An exposed phenylalanine, set on a helix among several arginines, marks the binding site on the protein component of bacterial ribonuclease P. The binder is a helical miniprotein of 87 residues.

Target sequence: MALPKANRLKSRKDFQAVFREGIRRNGSYLTLRALKPLYSRKPSLDTATQTTQPIESVHISSIRIGISISTKVSKRAVVRNRIKRQITSALYSLLPRLAPGWRLVFIVKPTAAESKCVSPQFLQELEQLLAQAEVFDGNS

Starting binder: HMEEKIKETEEQSKKILENESNEGGYKKLYNLLKTVAKSEKQADDLFWMFVQLVIENDAELEKDEEEAIKVAKKFIKLVRKFLKENQ

Predicted complex (target, then binder):
């Protein structure tokens, strides 16, 4: 299942901001780089009713996620596309639990191509990395 | 002047590539790139090249600090080529 268009990180400026300002968390199959929402929302499910910057608070966008898979992971496009689909399917199932406004980049490691049956491992590692970076929206 | 700034850029690149806990390291690199580029657009282009190198070499950089030196030198070759082509 592909991620919705609104949840895709595609722009060069977003990638640069994530590297320039974000944090890095390391896993066995993935590296996560994560950038907090620019207009910090309260970590609750309530809307941000405090108005330190009212205009910016109203315009918090959906979480945006990019997945980078180089040919160093596999020279075979079939393999890279399969890995991408496995990761995006897991991310799709996690989306309701993730806080809005985050910008994420997942960098796939060559170890992701070496293991058989990696789908449960991707979900487990995605949950671990997202928890470590505090991306979950407080109740999931 | 320029050669000194390029050397500083190489050193900052190595620090980022060797030590991910280098807080503010990417910001410092971006600021250095602004001093070697003729415009903010050129600095953005060079910074993007660095980001792409980090992505391409993510796994190798975890394993071996000598890979950080190699990637930093590769980046500096790209910087020098870019500046020459954009004189």
């Amino acid at each position: 299942m592909a991620l919705p268009k609104a949840n895709r990180l595609k722009s060069r400026k977003d990638f640069q901001a994530v590297f320039r300002e974000g944090i890095r968390r390391n896993g066995s199959y993935l590296t996560l780089r994560a950038l907090k929402p620019l207009y910090s929302r309260k970590p609750s499910l309530d809307t941000a009713t405090q108005t330190t910057q009212p205009i910016e608070s109203v315009h918090i966008s959906s979480i945006r996620i990019g997945i980078s898979i180089s040919t160093k992971v596999s020279k075979r496009a079939v393999v890279r596309n399969r890995i991408k689909r496995q990761i995006t399917s897991a991310l799709y199932s996690l989306l309701p639990r993730l806080a809005p406004g985050w910008r994420l980049v997942f960098i796939v490691k060559p170890t992701a191509a070496e293991s058989k049956c990696v789908s449960p491992q991707f979900l487990q590692e995605l949950e671990q990395l997202l928890a470590q970076a505090e991306v979950f929206d407080g109740n999931s | 002047h320029m050669e000194e700034k390029i050397k500083e850029t190489e050193e900052q690149s190595k620090k980022i590539l060797e030590n991910e806990s280098n807080e503010g390291g990417y910001k410092k690199l971006y600021n250095l790139l602004k001093t070697v580029a003729k415009s903010e657009k050129q600095a953005d282009d060079l910074f993007w090249m660095f980001v792409q190198l980090v992505i391409e070499n993510d796994a190798e950089l975890e394993k071996d600090e000598e890979e950080a030196i190699k990637v930093a030198k590769k980046f500096i070759k790209l910087v020098r080529k870019f500046l020459k082509e954009n004189q």

Structures and outcomes alike are computed by a model, not measured in an assay. The phenylalanine is target Phe19, and binder Tyr26, Val51, Val54 and Ile55 gather around it. The binder's third helix supplies most of the interface, including acidic side chains that pair with target Arg12, Arg24, Lys72 and Lys109.

## Variant 1: E20L

As a result of E20L, predicted affinity decreases. Binder Glu20 sits in a loop against target Arg24, whereas Leu20 finds no steady partner. Binder Tyr26 also loses target Arg20, and binder Ile55 loses target Ile107, although some contacts form elsewhere. In this setting an acid probably suits the nearby arginines better than a hydrocarbon does. The start remains the running best.

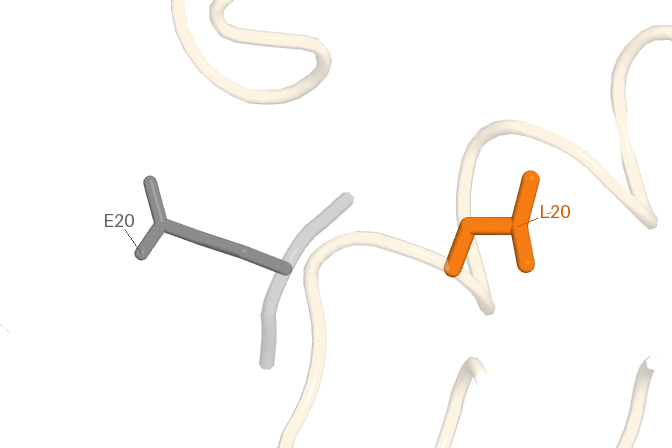
E20L, with the old binder laid onto the new pose, the old side chain gray and the new one orange; target residues, blue in close-ups, are too distant to be drawn here. Dashes in these pictures mark polar contacts in a single prediction; some don't hold up in repeat predictions, and the text doesn't count them.

## Variant 2: K27L/D45E

Swapping in K27L/D45E is expected to leave a weaker binder. Lys27, on the binder's second helix, lies against target Arg20 and forms a salt bridge with target Glu21; leucine does neither. On the third helix, Glu45 keeps the bridge that Asp45 makes to target Arg12. The lost lysine contacts are the likelier cause, though this pair cannot separate the mutations. Neither is kept.

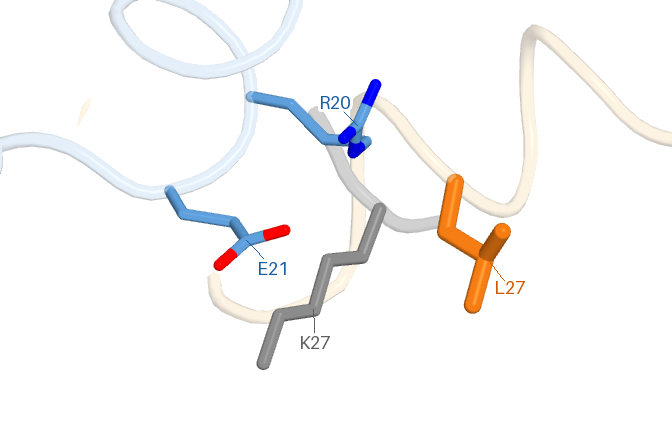
K27L beside target Arg20 and Glu21.

## Variant 3: E20D

In the modelled complex, E20D is an affinity-neutral change. The shorter acid still rests against target Arg24 and makes a salt bridge with target Arg33. The loop appears to accept either length of carboxylate, and the running best is unchanged.

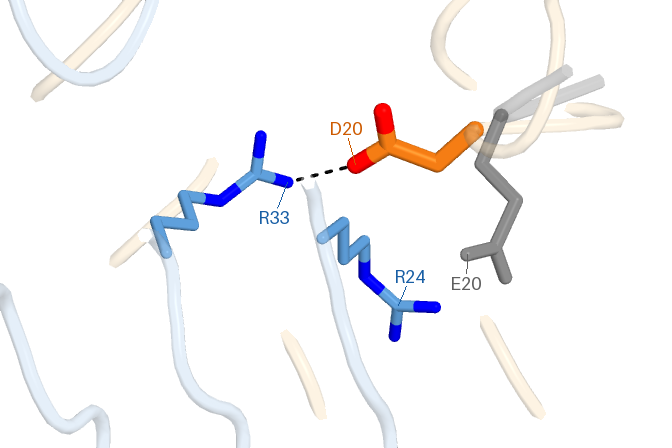
E20D with target Arg24 and Arg33.

## Variant 4: I55M

With I55M, computed affinity increases. Ile55, on the binder's third helix, touches target Phe19 and Ile107. Methionine keeps these and extends to target Phe15 and Ser68, suggesting that a longer, unbranched chain better fills the space between the target's helix and sheet. Elsewhere, binder Asp44 gains a salt bridge to target Lys13, while binder Glu56 loses a backbone hydrogen bond with target Lys72. I55M is carried forward.

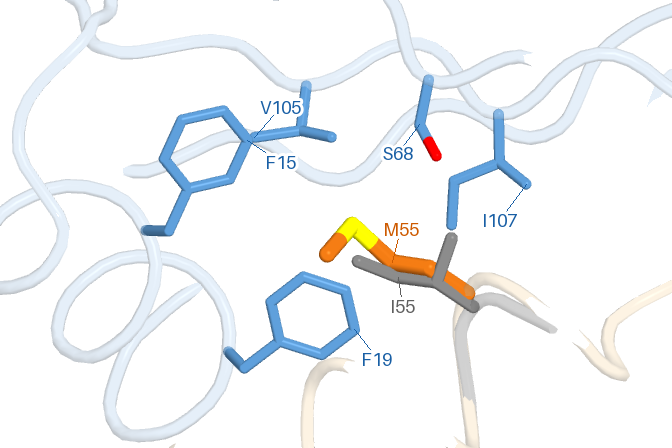
I55M among target Phe15, Phe19, Ser68, Val105 and Ile107.

## Variant 5: V51M/E62S

Introducing V51M/E62S is predicted to leave a much weaker binder. Both positions are on the third helix. Met51 adds target Phe15 and Gln16 to valine's contact with Phe19, but Ser62 gives up glutamate's hydrogen bond to target Asn26 and salt bridge to target Lys109. The pose shifts, and binder Val54 comes away from Phe19. Crowding at 51, lost polar anchoring at 62, or both could be responsible. The pair is dropped.

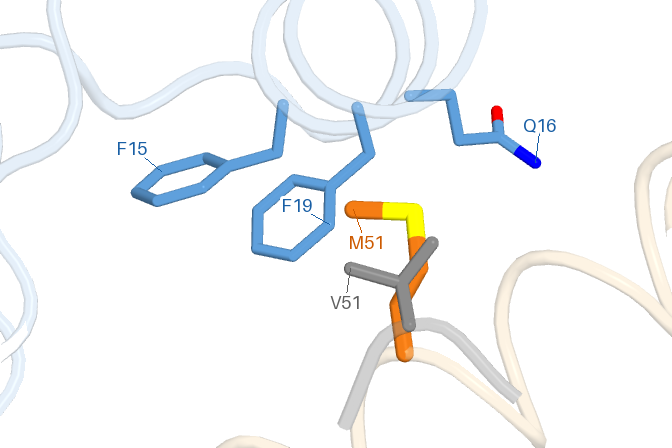
V51M with target Phe15, Gln16 and Phe19.

## Variant 6: E67F

For the modelled complex, E67F is an affinity-enhancing change. Glu67, on the binder's fourth helix, has no steady target contact, and phenylalanine only grazes target Lys72. Binder Tyr26 also settles against target Arg33. These small differences do not clearly explain the gain. The running best is now I55M/E67F.

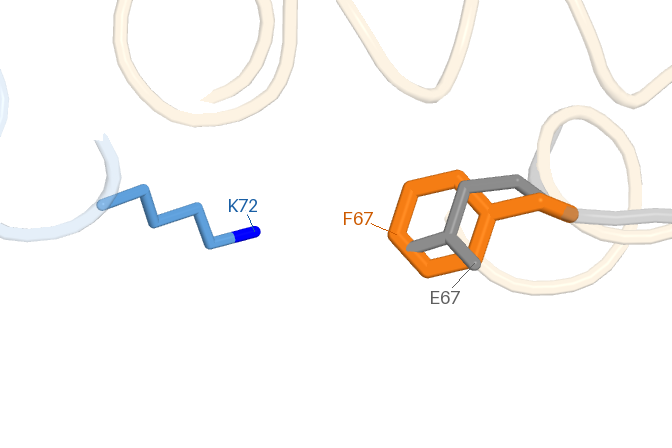
E67F near target Lys72.

## Variant 7: E20L

When E20L is made on this background, predicted affinity falls sharply. Here binder Glu20 forms salt bridges with target Arg24 and Arg33, and leucine holds on to neither residue. Contacts from binder Tyr26 to target Arg20, Asp44 to target Lys13 and Ala59 to target Pro110 also disappear. As in variant 1, the likely problem is that charge pairing goes and nothing at this position replaces it. The running best stands.

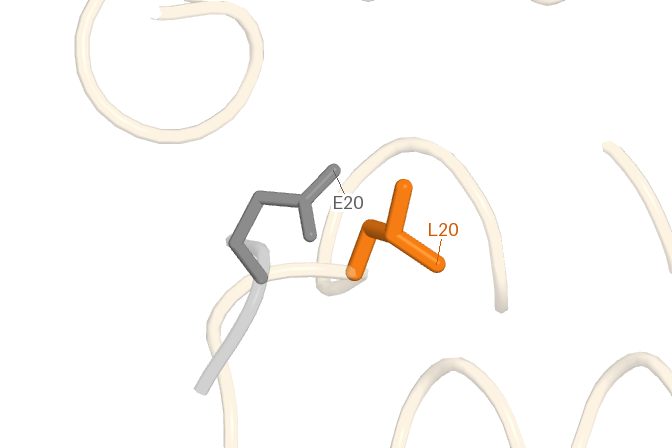
E20L, with the old binder laid onto the new pose and no target residue near enough to draw.

## Variant 8: E18I/E20L

Swapping in E18I/E20L is expected to give a stronger binder. Position 18, on the binder's first helix, has no steady target contact as either glutamate or isoleucine. Leu20 again lacks the salt bridges, but now leans on target Arg24 and makes a backbone hydrogen bond with target Arg33. Binder Ser21 joins it against Arg24, and binder Asp58 nestles against target Thr31.

Only E18I separates this design from variant 7, so it changes how Leu20 is tolerated, perhaps by repositioning the loop. Its effect without Leu20 is untested. Both mutations enter the running best.

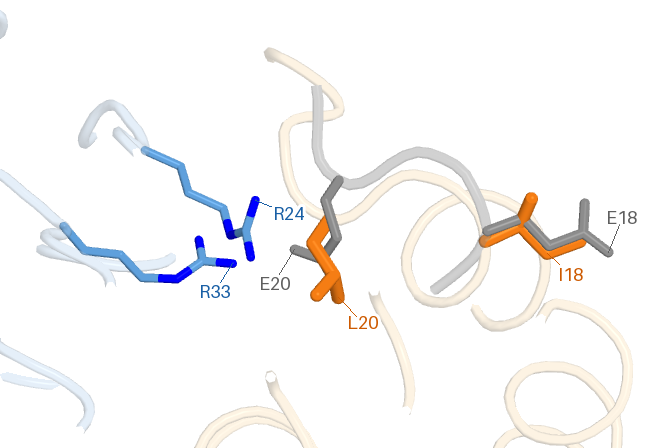
E18I/E20L with target Arg24 and Arg33.

## Variant 9: D58P/A59Q

In the computed complex, D58P/A59Q is a strongly affinity-reducing change. Binder Asp58 pairs with target Arg24, hydrogen-bonds to target Thr31 and touches target Ile107. Proline instead meets target Ser70 and Pro110, while Gln59 stays against target Lys109 as alanine does. Binder Leu20 and Ser21 lose their contacts too. Proline removes a well-placed charge and may distort the third helix, making it the main suspect, though it is not tested alone. Neither mutation is kept.

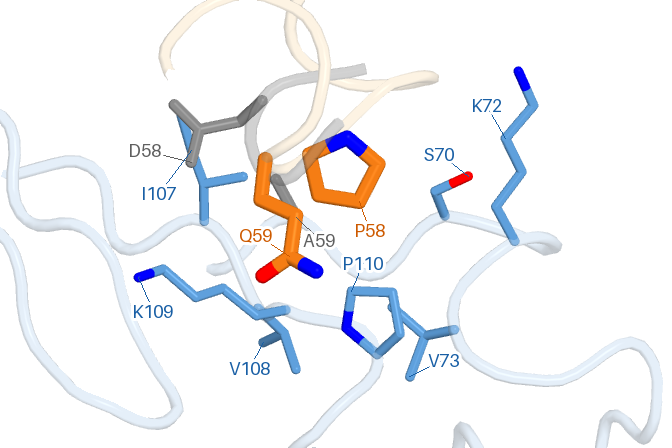
D58P/A59Q with surrounding target residues, including Ser70, Ile107, Lys109 and Pro110.

## Variant 10: M55W/E56N

As a result of M55W/E56N, modelled affinity decreases. Binder Trp55 reaches the same target residues as methionine, and its neighbour Asn56, like Glu56, only brushes target Ser70 and Lys72. The contacts leave the loss unexplained. A rigid indole may fit less comfortably, or removing an acid near a basic surface may carry a cost. Met55 and Glu56 stay.

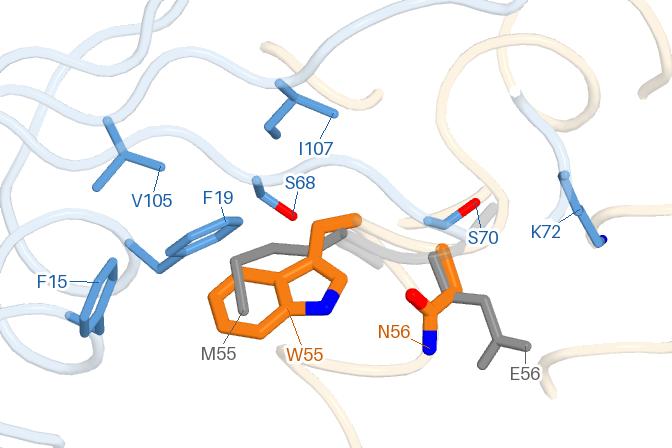
M55W/E56N with target residues including Phe15, Phe19, Ser68, Ser70, Lys72 and Ile107.

## Variant 11: E62Q

Substituting E62Q is predicted to leave about as good a binder. Glutamine keeps the hydrogen bond to target Asn26, loses the salt bridge to target Lys109 and comes to rest against target Arg24. The charge at binder position 62 therefore seems dispensable when these other contacts are present. The running best keeps Glu62.

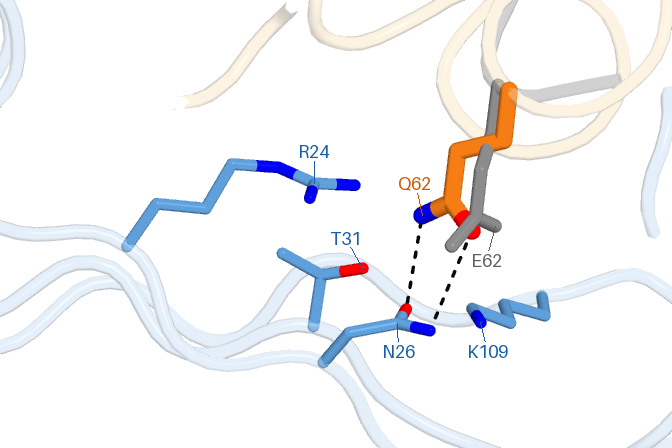
E62Q with target Arg24, Asn26, Thr31 and Lys109.

## Variant 12: F47L

For the modelled complex, F47L is an affinity-reducing change. Phe47, on the binder's third helix, spans target Gln16 and Arg20, while leucine reaches only Gln16. Binder Tyr26 also loses its hold on target Arg33, including the hydrogen bond, and binder Ser21 leaves target Arg24. The ring probably offers a broad face for Arg20 that leucine cannot match. Phe47 stays.

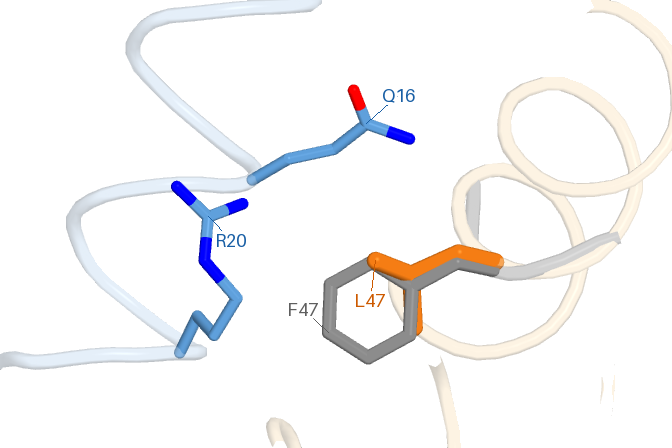
F47L beside target Gln16 and Arg20.

## Variant 13: F67W

With F67W, predicted affinity drops steeply. Tryptophan loses phenylalanine's faint contact with target Lys72. Binder Leu20 and Ser21 also separate from target Arg24, and the backbone hydrogen bond between Leu20 and target Arg33 goes. The larger ring may act indirectly, by altering how the binder's helices sit together and present the loop. Phe67 is retained.

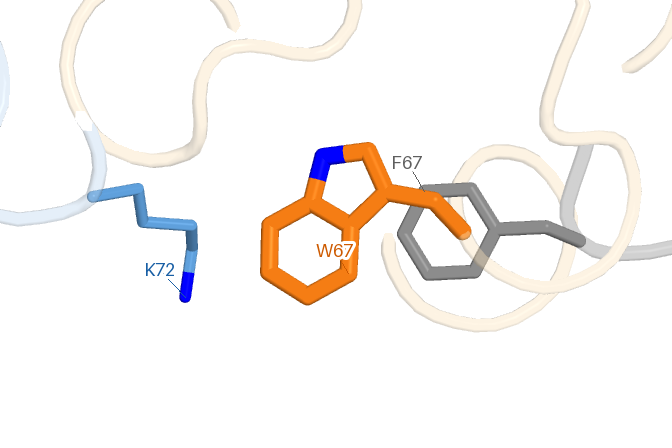
F67W with target Lys72.

## Variant 14: E62G

Swapping in E62G is expected to leave a far weaker binder. Glycine has no side chain to reach target Asn26 or Lys109. Binder Ser21 also loses target Arg24, and binder Met55 loses target Ser68. Set beside E62Q, this suggests that a polar group reaching Asn26 matters more than its charge, although glycine may also loosen the helix. The mutation is dropped.

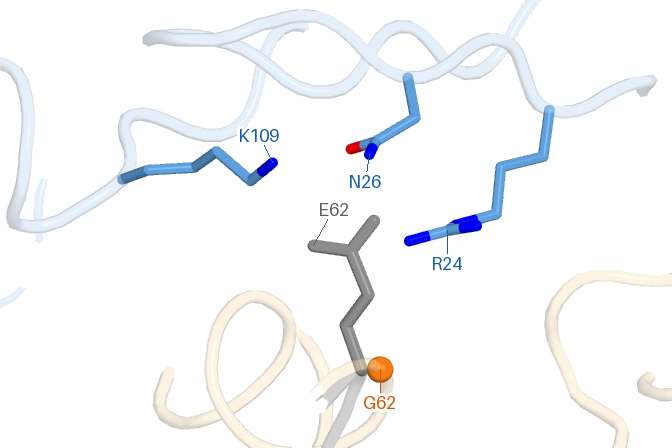
E62G with target Arg24, Asn26 and Lys109.

## Variant 15: F47I/E56I

In the computed complex, F47I/E56I is a strongly affinity-reducing change. Binder Ile47 keeps target Gln16 but loses target Arg20, as leucine does. Binder Ile56 makes fuller contact with target Lys72 than glutamate does, but without a complementary charge, and binder Ser21 again leaves target Arg24. The result fits a preference for the ring at 47, though either mutation could contribute. Neither is carried forward.

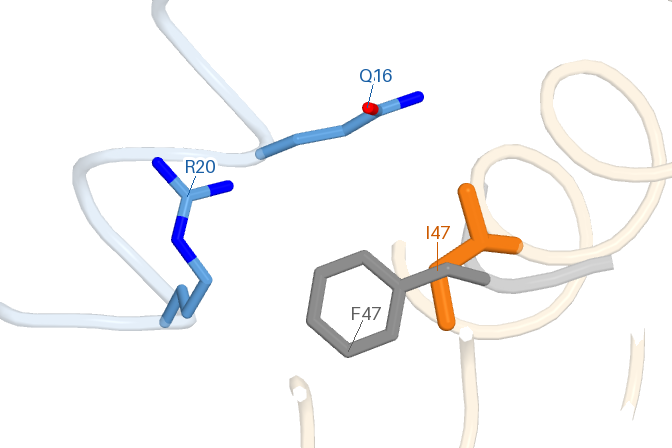
F47I beside target Gln16 and Arg20.

## Variant 16: D45E

After D45E, predicted affinity holds. Either acid at binder position 45 forms the salt bridge with target Arg12, whose flexible side chain presumably absorbs the difference in length. This points to K27L as the cause of the loss in variant 2, although the background differs. Asp45 stays.

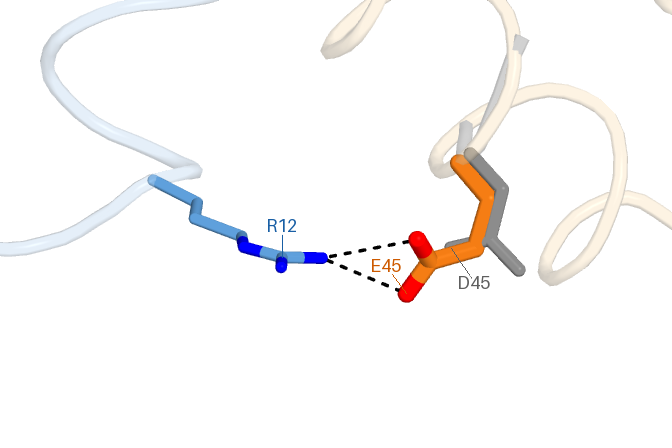
D45E with target Arg12.

## Variant 17: E62D

Introducing E62D is expected to leave a roughly equivalent binder. Aspartate preserves the hydrogen bond to target Asn26 and forms its salt bridge with target Arg24 in place of Lys109. The Asn26 bond is common to glutamate, glutamine and aspartate here, which supports the inference that it matters. The running best is unchanged.

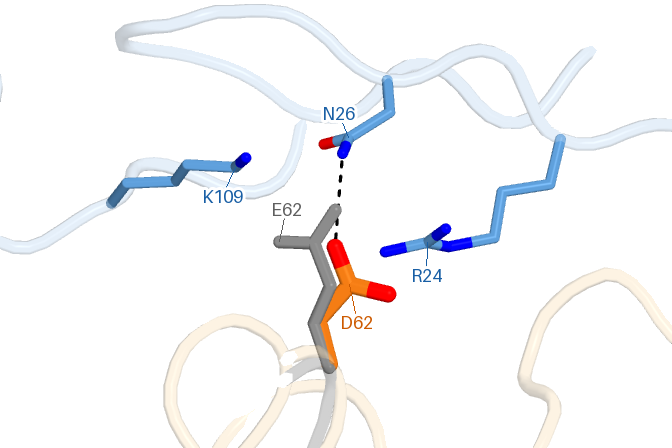
E62D with target Arg24, Asn26 and Lys109.

## The overall best

The best design is variant 8, which carries E18I/E20L/I55M/E67F. It is predicted to bind far better than the start, and its interface is modelled with confidence.

Final binder: HMEEKIKETEEQSKKILINLSNEGGYKKLYNLLKTVAKSEKQADDLFWMFVQLVMENDAELEKDEEFAIKVAKKFIKLVRKFLKENQ

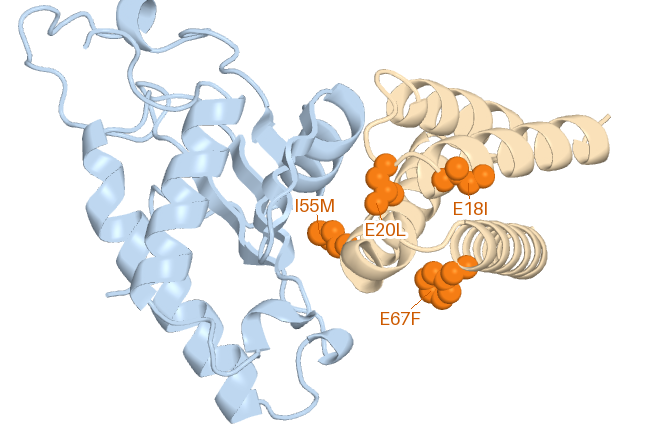
The whole final complex, with the target pale blue, the binder pale orange and the side chains that differ from the start as orange spheres.

## What this target wants

The predictions favor a hydrophobic centre over target Phe15, Phe19 and Ile107, supplied by binder Tyr26, Trp48, Val51, Val54 and Met55. Methionine does better than isoleucine at 55, and phenylalanine at 47 covers target Arg20 where the aliphatic replacements fall short.

Around that centre, they favor polar side chains matched to the target: an acid at binder position 45 for target Arg12, probably lysine at 27 for target Glu21 and aspartate at 58 for target Arg24 and Thr31, and glutamate, glutamine or aspartate at 62 for target Asn26. The binder loop does best when it stays against target Arg24 and Arg33, through an acid at 20 or, better, Leu20 together with Ile18. Phenylalanine is preferred at binder position 67, despite little direct contact.

The predictions argue against Leu20 without Ile18, leucine at 47, glycine at 62 and tryptophan at 67. Proline at 58, extra bulk at 51 or 55 and loss of the acid at 56 are also suspect, though each appears only alongside another mutation.